The target is a nucleotidyltransferase from Cyanobacteriota.

Target sequence: MIDQATIYQRLNLTPEQLADFCKQHHILELSLFGSILRDDFRAESDVDVMVQFHPDAHPTFSTLDDMETELKTLFDRDVDLITRKGIEASRNHLRRHNILSSAQVIYGTRSTVSTGHAPISRTDHDLHSSVHQKSVSE

Starting nanobody: QVQLVESGGGLVQAGGSLRLSCAASGSISSIYTMGWYRQAPGKERELVAAIFNYGGRTYYADSVKGRFTISRDNAKNTVYLQMNSLKPEDTAVYYCAAYDRPSRTTYWGQGTQVTVSS

This is the structural model for those sequences.
């Protein structure tokens, strides 16, 4: 397990910046996995990000794309964004196990550097799935 | 312009399975995301599953956790939604959708009815 201060230093990021992003996007918990947590992390490395949404979130194609774009800006590098629900649903049991066992929370109830009002969650499902649509294509 | 053609809907008993297909055609080179929304009577349309970046990352709504699988055949420009362990609560019109990133436009299919009887 890497020290969270080192993670924020690697990303040139403050906990407040991350907390503001997460609150804006209704994110309950944000975790990192992959090379950002290891000694082989390089200046050009992608960052692997896993999010868990609040139940009141209403993801759409455009909001998910906006999150990815904003994270790329915030981290100043490419990101690979997945959701906790997506990986929990994965039929690739080895990948699912490896990600869920190695991911480190940097925003949420268990993060000591996060000052946000993230709800406590032990197991969570995104119970809110709705689409903000103005028209139907025809 | 982008055209989306859905197929595979129908009537199925609870616990059953269906596979939806959606073929995309037209000006699809800038389509970043494809997937499925659904709308039950009296409810808002909700995003059910999405596949990004030519079959890379996926998204699933919590309500379909572990039961639905989205996949893409890039050679056919077709996405599939495998729906297993169907419940009456899954009854809805399912809409294929595609997202054009540069224009921030979502294109919609006409929808296909899925009805799950108890």
């Amino acid at each position: 397990m890497i020290d969270q201060a080192t993670i924020y230093q690697r990303l040139n990021l403050t906990p407040e910046q991350l907390a503001d992003f997460c609150k804006q996007h209704h994110i309950l918990e944000l975790s990192l996995f992959g090379s950002i947590l290891r000694d082989d992390f390089r200046a050009e490395s992608d960052v692997d990000v896993m999010v868990q949404f609040h139940p009141d979130a209403h993801p759409t194609f455009s909001t998910l794309d906006d999150m990815e774009t904003e994270l790329k800006t915030l981290f100043d590098r490419d990101v690979d964004l997945i959701t906790r629900k997506g990986i929990e649903a994965s039929r690739n049991h080895l990948r699912r196990h490896n990600i869920l066992s190695s991911a480190q929370v940097i925003y949420g109830t268990r993060s000591t550097v996060s000052t946000g009002h993230a709800p406590i969650s032990r197991t969570d499902h995104d119970l809110h799935s709705s689409v903000h649509q103005k028209s139907v294509s025809e | 312009q982008v055209q989306l053609v859905e197929s595979g809907g129908g009537l199925v008993q609870a616990g059953g399975s269906l596979r939806l297909s959606c073929a995309a055609s037209g000006s699809i080179s800038s389509i970043y995301t494809m997937g499925w929304y659904r709308q039950a009577p009296g409810k808002e349309r909700e995003l059910v599953a999405a596949i990004f970046n030519y079959g890379g990352r996926t998204y699933y709504a919590d309500s379909v956790k572990g039961r639905f699988t989205i996949s893409r055949d890039n050679a056919k420009n077709t996405v599939y939604l495998q729906m297993n362990s169907l419940k009456p609560e899954d009854t809805a019109v399912y809409y294929c959708a595609a997202y054009d990133r540069p224009s921030r436009t979502t294109y919609w299919g006409q929808g296909t009815q899925v009805t799950v009887s108890s």

Every structure and outcome here comes from computed predictions, with nothing measured at the bench.

We begin with T33Y and Y107R, numbering the nanobody sequentially. T33, in CDR1, rests against the target's F61, while Y107, in CDR3, has no consistent partner. The prediction is that this design will lose a great deal of affinity. It cannot be placed reliably on the target. Tyrosine may be too bulky beside F61, though either mutation could be responsible. The starting design remains the parent, the best so far and the one we build on.

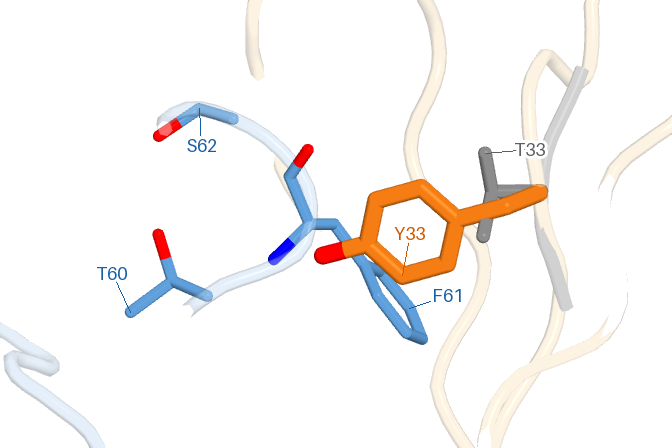
T33Y is laid onto the parent's pose near target T60, F61 and S62, with the old side chain gray, the new one orange and the target's residues blue. Here and below, any dashes link polar atoms that lie close in one sampled model; the text counts only contacts that most of the models share.

Next is Y99V, in CDR3, where the tyrosine lies across the target's F61, S62 and D65. Think of it as a major downgrade to predicted binding. No convincing complex emerges, probably because a short, branched valine cannot cover the surface that the ring spans.

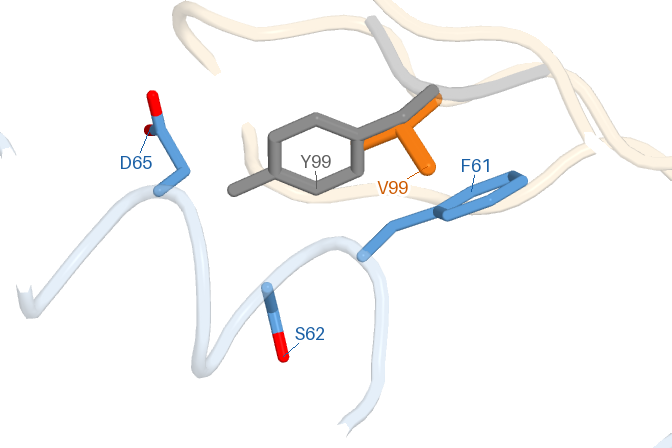
Y99V is overlaid on the parent's pose beside target F61, S62 and D65.

G35E replaces a CDR1 glycine that just grazes the target's F61. This design shows sharply reduced binding in the model, and its position on the target becomes uncertain. Glycine has no side chain, so glutamate likely brings both crowding and an unwelcome charge next to a hydrophobic ring.

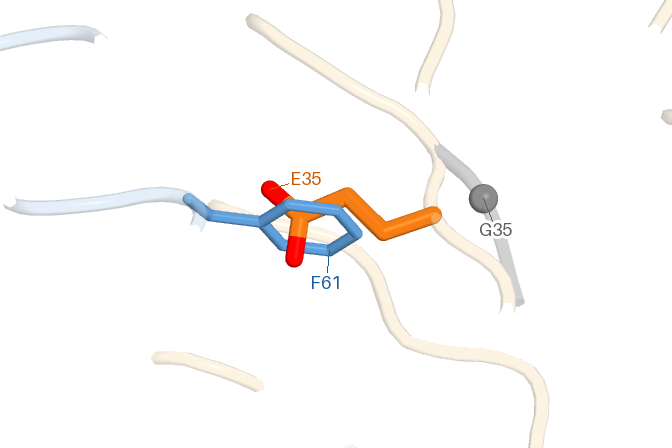
G35E is superimposed on the parent's pose with target F61.

Now take T33S with T106A. These threonines, in CDR1 and CDR3, both touch the target's F61. Swapped into the parent, the pair severely impairs predicted binding and leaves no dependable pose. Both side chains shrink, which may loosen the fit around F61, but we cannot divide the loss between them.

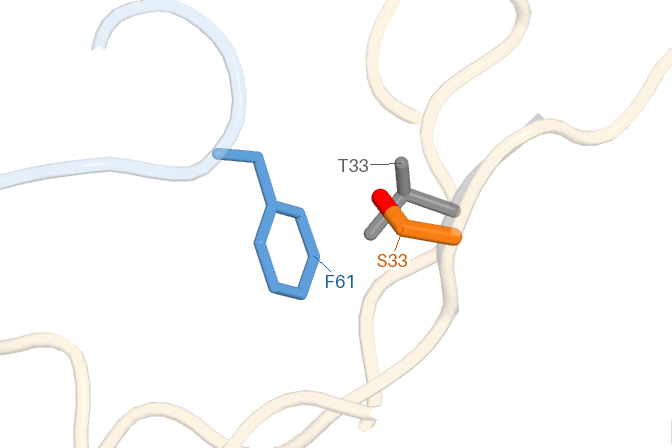
T33S is shown beside target F61.

Y59L and Y99R change two tyrosines. Y59, in CDR2, meets the target's F53, P59, L64 and T83, and Y99 covers its F61, S62 and D65. We expect from the model that this design will lose much of its affinity. There is no trustworthy complex to inspect, but removing broad aromatic faces from both patches plausibly costs a lot of packing.

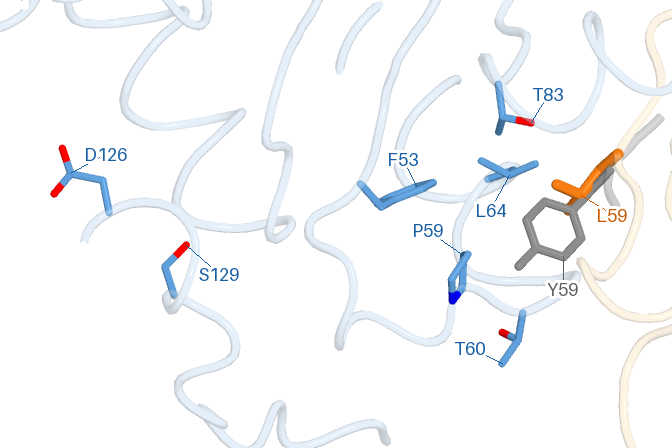
Y59L appears with target residues including F53, P59, L64 and T83.

Consider R57K, in CDR2. The arginine forms a salt bridge with the target's E68, hydrogen-bonds to the backbone of its L81, and leans on L81 and I82. Think of this mutation as an upgrade to predicted binding. Lysine keeps the E68 bridge and settles against the target's D80 as the nanobody shifts. A positive charge suits these acidic neighbors, although the shift makes the gain hard to assign to any contact. This becomes the parent.

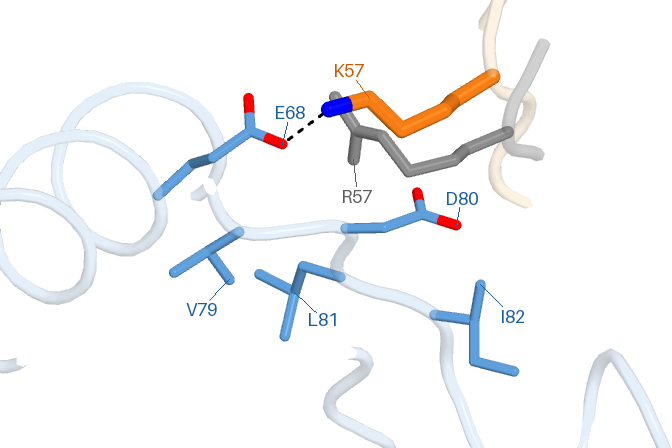
R57K is shown among target E68, D80, L81 and I82.

To that we add T33I and T58Y. T33 sits against the target's F61, and T58, in CDR2, makes no lasting contact. The design shows improved binding in the prediction. I33 still meets F61, and the backbone of Y58 hydrogen-bonds to the target's T83. The binder's K57 stops packing against target D80, and its R101 no longer lies near the like charge of target K72. Isoleucine may suit the phenyl ring better than polar threonine, but either mutation could contribute. We carry both forward.

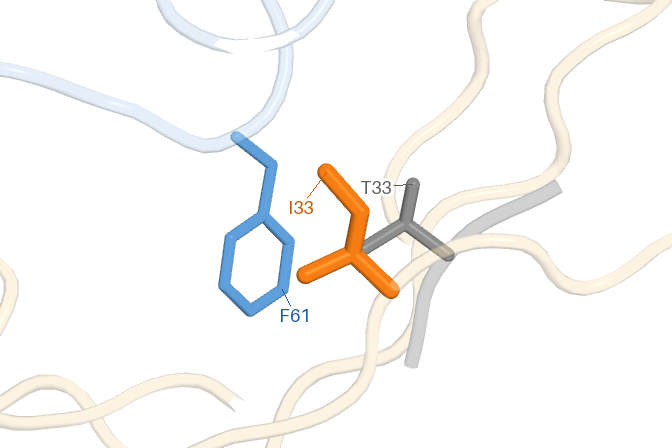
T33I is drawn next to target F61.

What about K57R? In this parent, the lysine forms salt bridges with the target's E68 and D80 and touches its I82. Swapped back in, arginine leaves predicted binding essentially unaltered. It bridges to E68 and rests against D80. Either positive residue seems to serve here, so lysine's earlier advantage apparently depends on the surrounding sequence. The parent keeps K57.

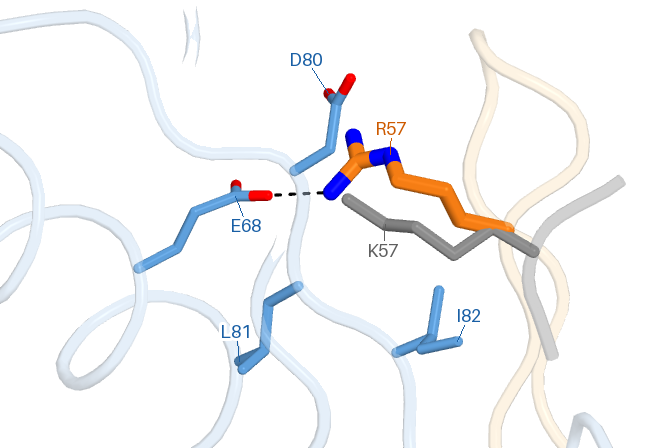
K57R is seen with target E68, D80, L81 and I82.

The next design pairs Y59F with A98G. Y59 contacts the target's F53, P59, L64 and T83, while A98, in CDR3, only brushes its F61. The model says this design will roughly keep the parent's affinity. F59 loses T83 but holds the rest of the patch, and G98 still brushes F61. That suggests the ring at 59 matters more than its hydroxyl. Neither mutation is retained.

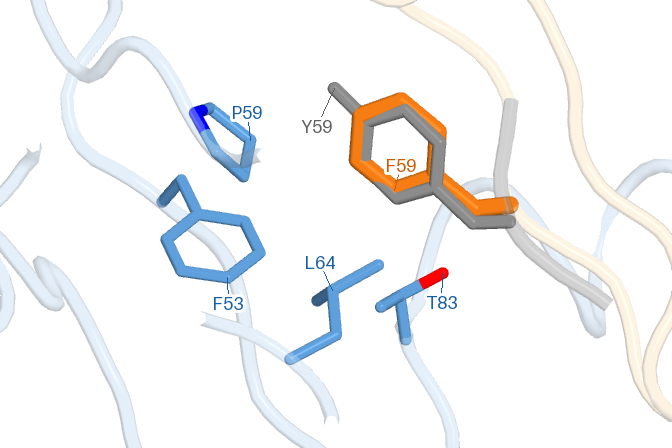
Y59F is shown against target F53, P59, L64 and T83.

Now I33N comes with K57R. I33 lies against the target's F61, and K57 pairs with its E68 and D80. Think of the combination as a downgrade to modelled binding. R57 preserves those salt bridges, but N33 hardly reaches F61. The binder's F52 gains contact with F61 as its L47 loses it, and its Y32 gives up a hydrogen bond to E68. Since K57R alone is neutral, the likely cause is polar asparagine replacing a hydrophobic contact.

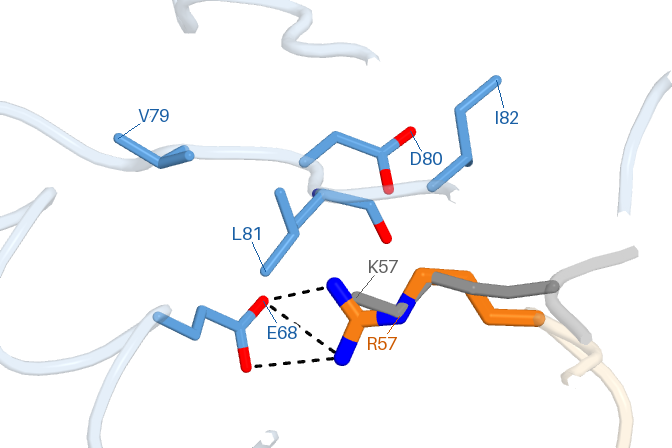
The K57R mutation of this pair appears with target E68, D80, L81 and I82.

G35N and A97W both sit near the target's F61: G35 skims it, and A97, in CDR3, packs against it. This design shows greatly reduced binding in the calculation, with no well-defined placement. Both mutations add bulk, so they may fill the space that F61 needs. That reading also fits G35E, though A97W is not tested alone.

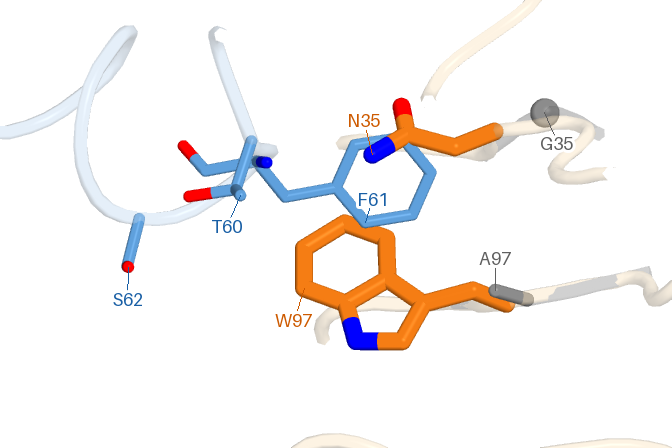
A97W and G35N are laid onto the parent's pose near target T60, F61 and S62.

In CDR2 we turn to F52Y and G56D. F52 rests on the target's L64, and G56 is at the fringe of its R95. Introduced into the parent, the pair boosts predicted binding. Y52 only grazes target L64 and E68, D56 stays marginal to R95, and the binder's Y32 now packs against E68. Aspartate might benefit from the nearby positive charge, but no salt bridge appears, and the contacts do not clearly explain the gain. Both mutations join the parent.

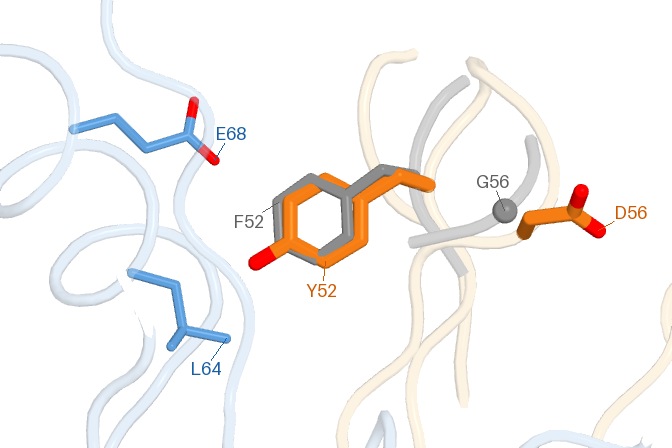
F52Y and G56D are displayed with target L64 and E68.

Y58T restores the original threonine, where the tyrosine now makes only glancing contact with the target's T83 and G86. This design is predicted to lose affinity. T58 touches the same residues just as lightly, and the binder's Y59 even gains contact with T83. So tyrosine at 58 does contribute in this parent, for a reason the contacts do not reveal, and it stays.

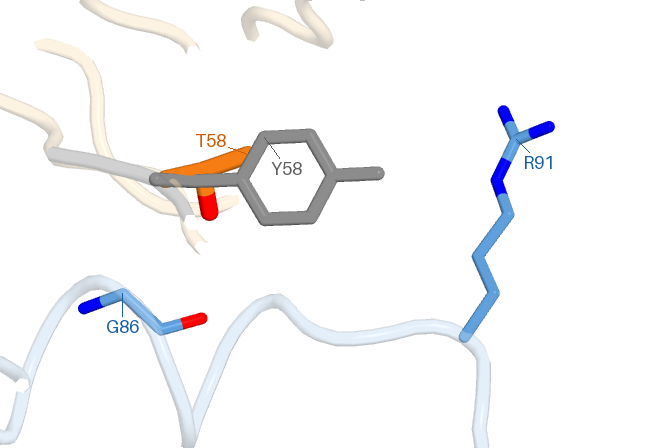
Y58T is pictured with target G86 and R91.

R101N alters a CDR3 arginine that lies along the target's D65 and forms salt bridges with both D65 and E68. Think of it as a steep downgrade to predicted binding. The model finds no reliable arrangement for the complex. Asparagine is shorter and neutral, so it presumably lacks the reach and charge that this acidic helix calls for.

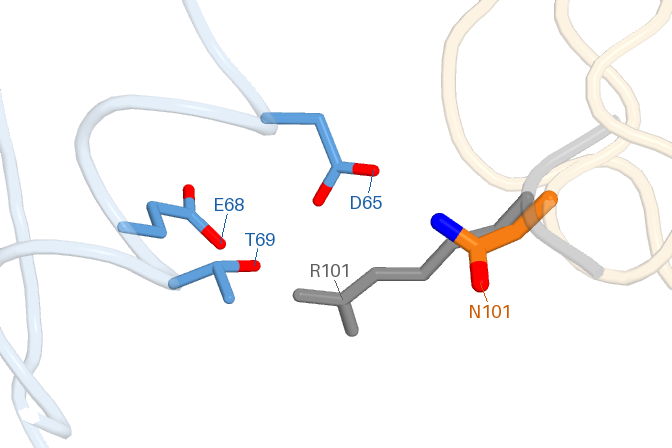
R101N is overlaid on the parent's pose by target D65, E68 and T69.

A50V and Y52N are both in CDR2, where A50 contacts the target's F61 and Y52 skims its L64 and E68. The design shows much weaker computed binding. V50 reaches both F61 and L64, while N52 has no stable partner. The binder's Y60 gains contact with target G86, but K57 loses its hydrogen bond to target L81, Y59 its packing on L64, and R104 its salt bridge to target D65. Valine may push its neighbors out of place, or the ring at 52 may have supported them.

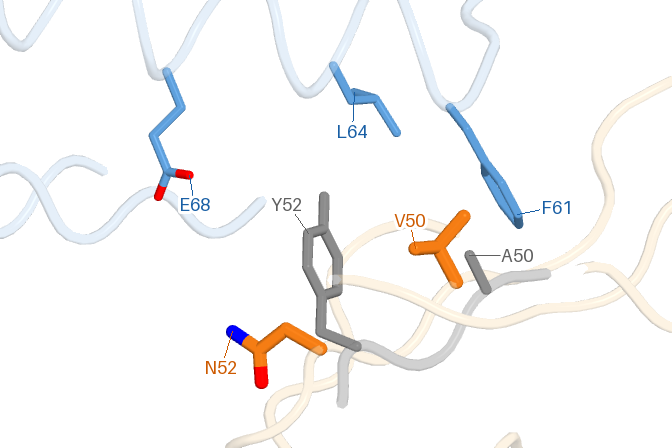
A50V and Y52N are shown with target F61, L64 and E68.

Then come Y32I and Y99W. Y32, in CDR1, packs against and hydrogen-bonds to the target's E68. Y99 covers target F61, S62 and D65, and in this parent also hydrogen-bonds to D65. Placed in the parent, these mutations badly impair predicted binding, and no credible pose results. Each removes a hydroxyl, and tryptophan may fit poorly despite being aromatic, but their effects cannot be separated.

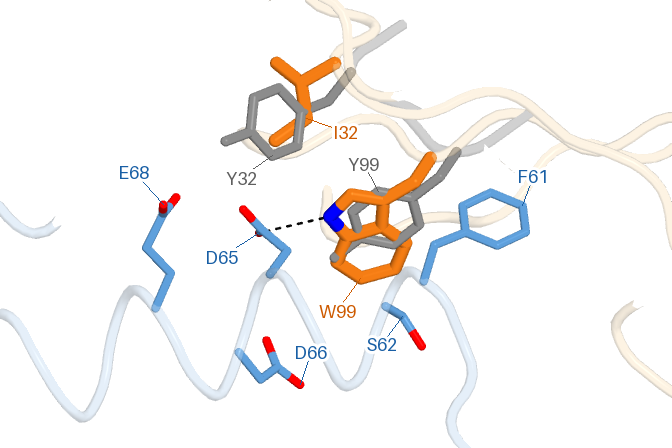
Y99W and Y32I appear alongside target F61, S62, D65, D66 and E68.

Take K57L with Y59R. K57 bridges to the target's E68 and D80 and hydrogen-bonds to its L81 backbone, while Y59 sits on its F53, P59 and L64. By prediction, this design will lose affinity heavily. The nanobody shifts, leaving L57 against target I82 and R59 scarcely in reach of target T83. New contacts form elsewhere, including a hydrogen bond from R101 to target T69, but framework residues Y60 and K65 lose their hold on target A89, K85 and E88. The chemistry looks mismatched at both sites, with a hydrocarbon offered to acids and a charge to a hydrophobic patch.

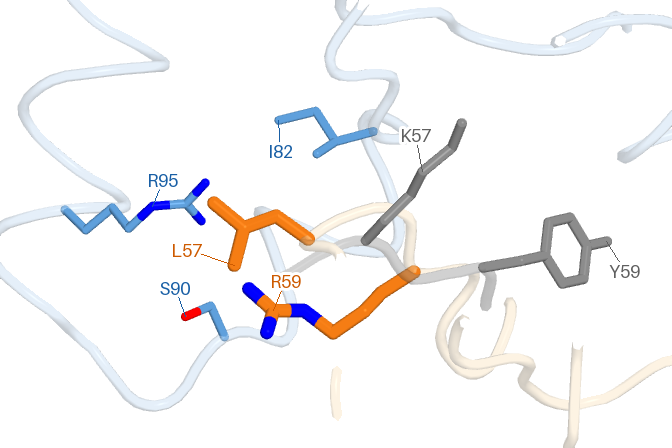
Y59R and K57L are shown near target I82, S90 and R95, with the parent laid onto the new pose.

The best design overall carries T33I, F52Y, G56D, R57K and T58Y. Its interface is modelled with confidence, and its predicted binding is far better than that of the starting nanobody.

Its sequence is: QVQLVESGGGLVQAGGSLRLSCAASGSISSIYIMGWYRQAPGKERELVAAIYNYGDKYYYADSVKGRFTISRDNAKNTVYLQMNSLKPEDTAVYYCAAYDRPSRTTYWGQGTQVTVSS

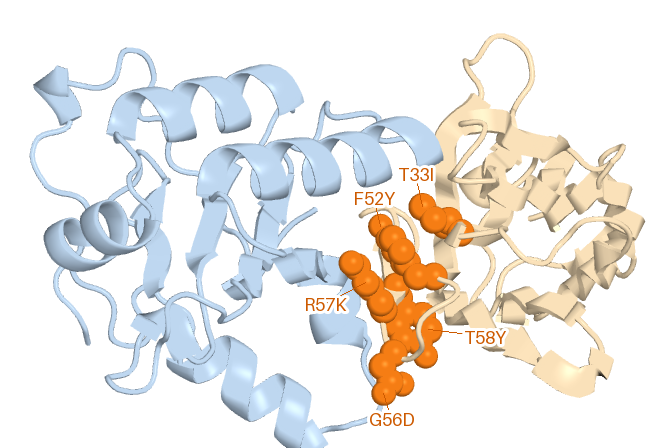
The whole final complex has the target in pale blue and the binder in pale orange, with side chains that differ from the start as orange spheres.

So what does this target want? The predictions favor a close-fitting pocket for its F61, built from the binder's I33, Y37, L47, A50, A97, Y99 and T106. They favor a moderately sized hydrophobic residue at 33, tyrosine at 99 and glycine at 35. Small residues at 50 and 97 also look safer, though that evidence comes from paired mutations. Against the target's F53, P59 and L64, binder position 59 appears to need an aromatic ring, either tyrosine or phenylalanine.

Around that core, the predictions favor complementary charges: lysine or arginine at 57 for the target's E68 and D80, and arginine at 101 for its D65 and E68. The final model also has Y32 hydrogen-bonding to target E68, R104 pairing with target D65 and D66, and framework D62 and K65 pairing with target K85 and E88. Tyrosine at 58 is worth keeping, as are Y52 and D56 taken together, light as their contacts are. What the predictions advise against is crowding the F61 pocket, shrinking its lining or making it more polar, and removing the positive charges that face the target's acids.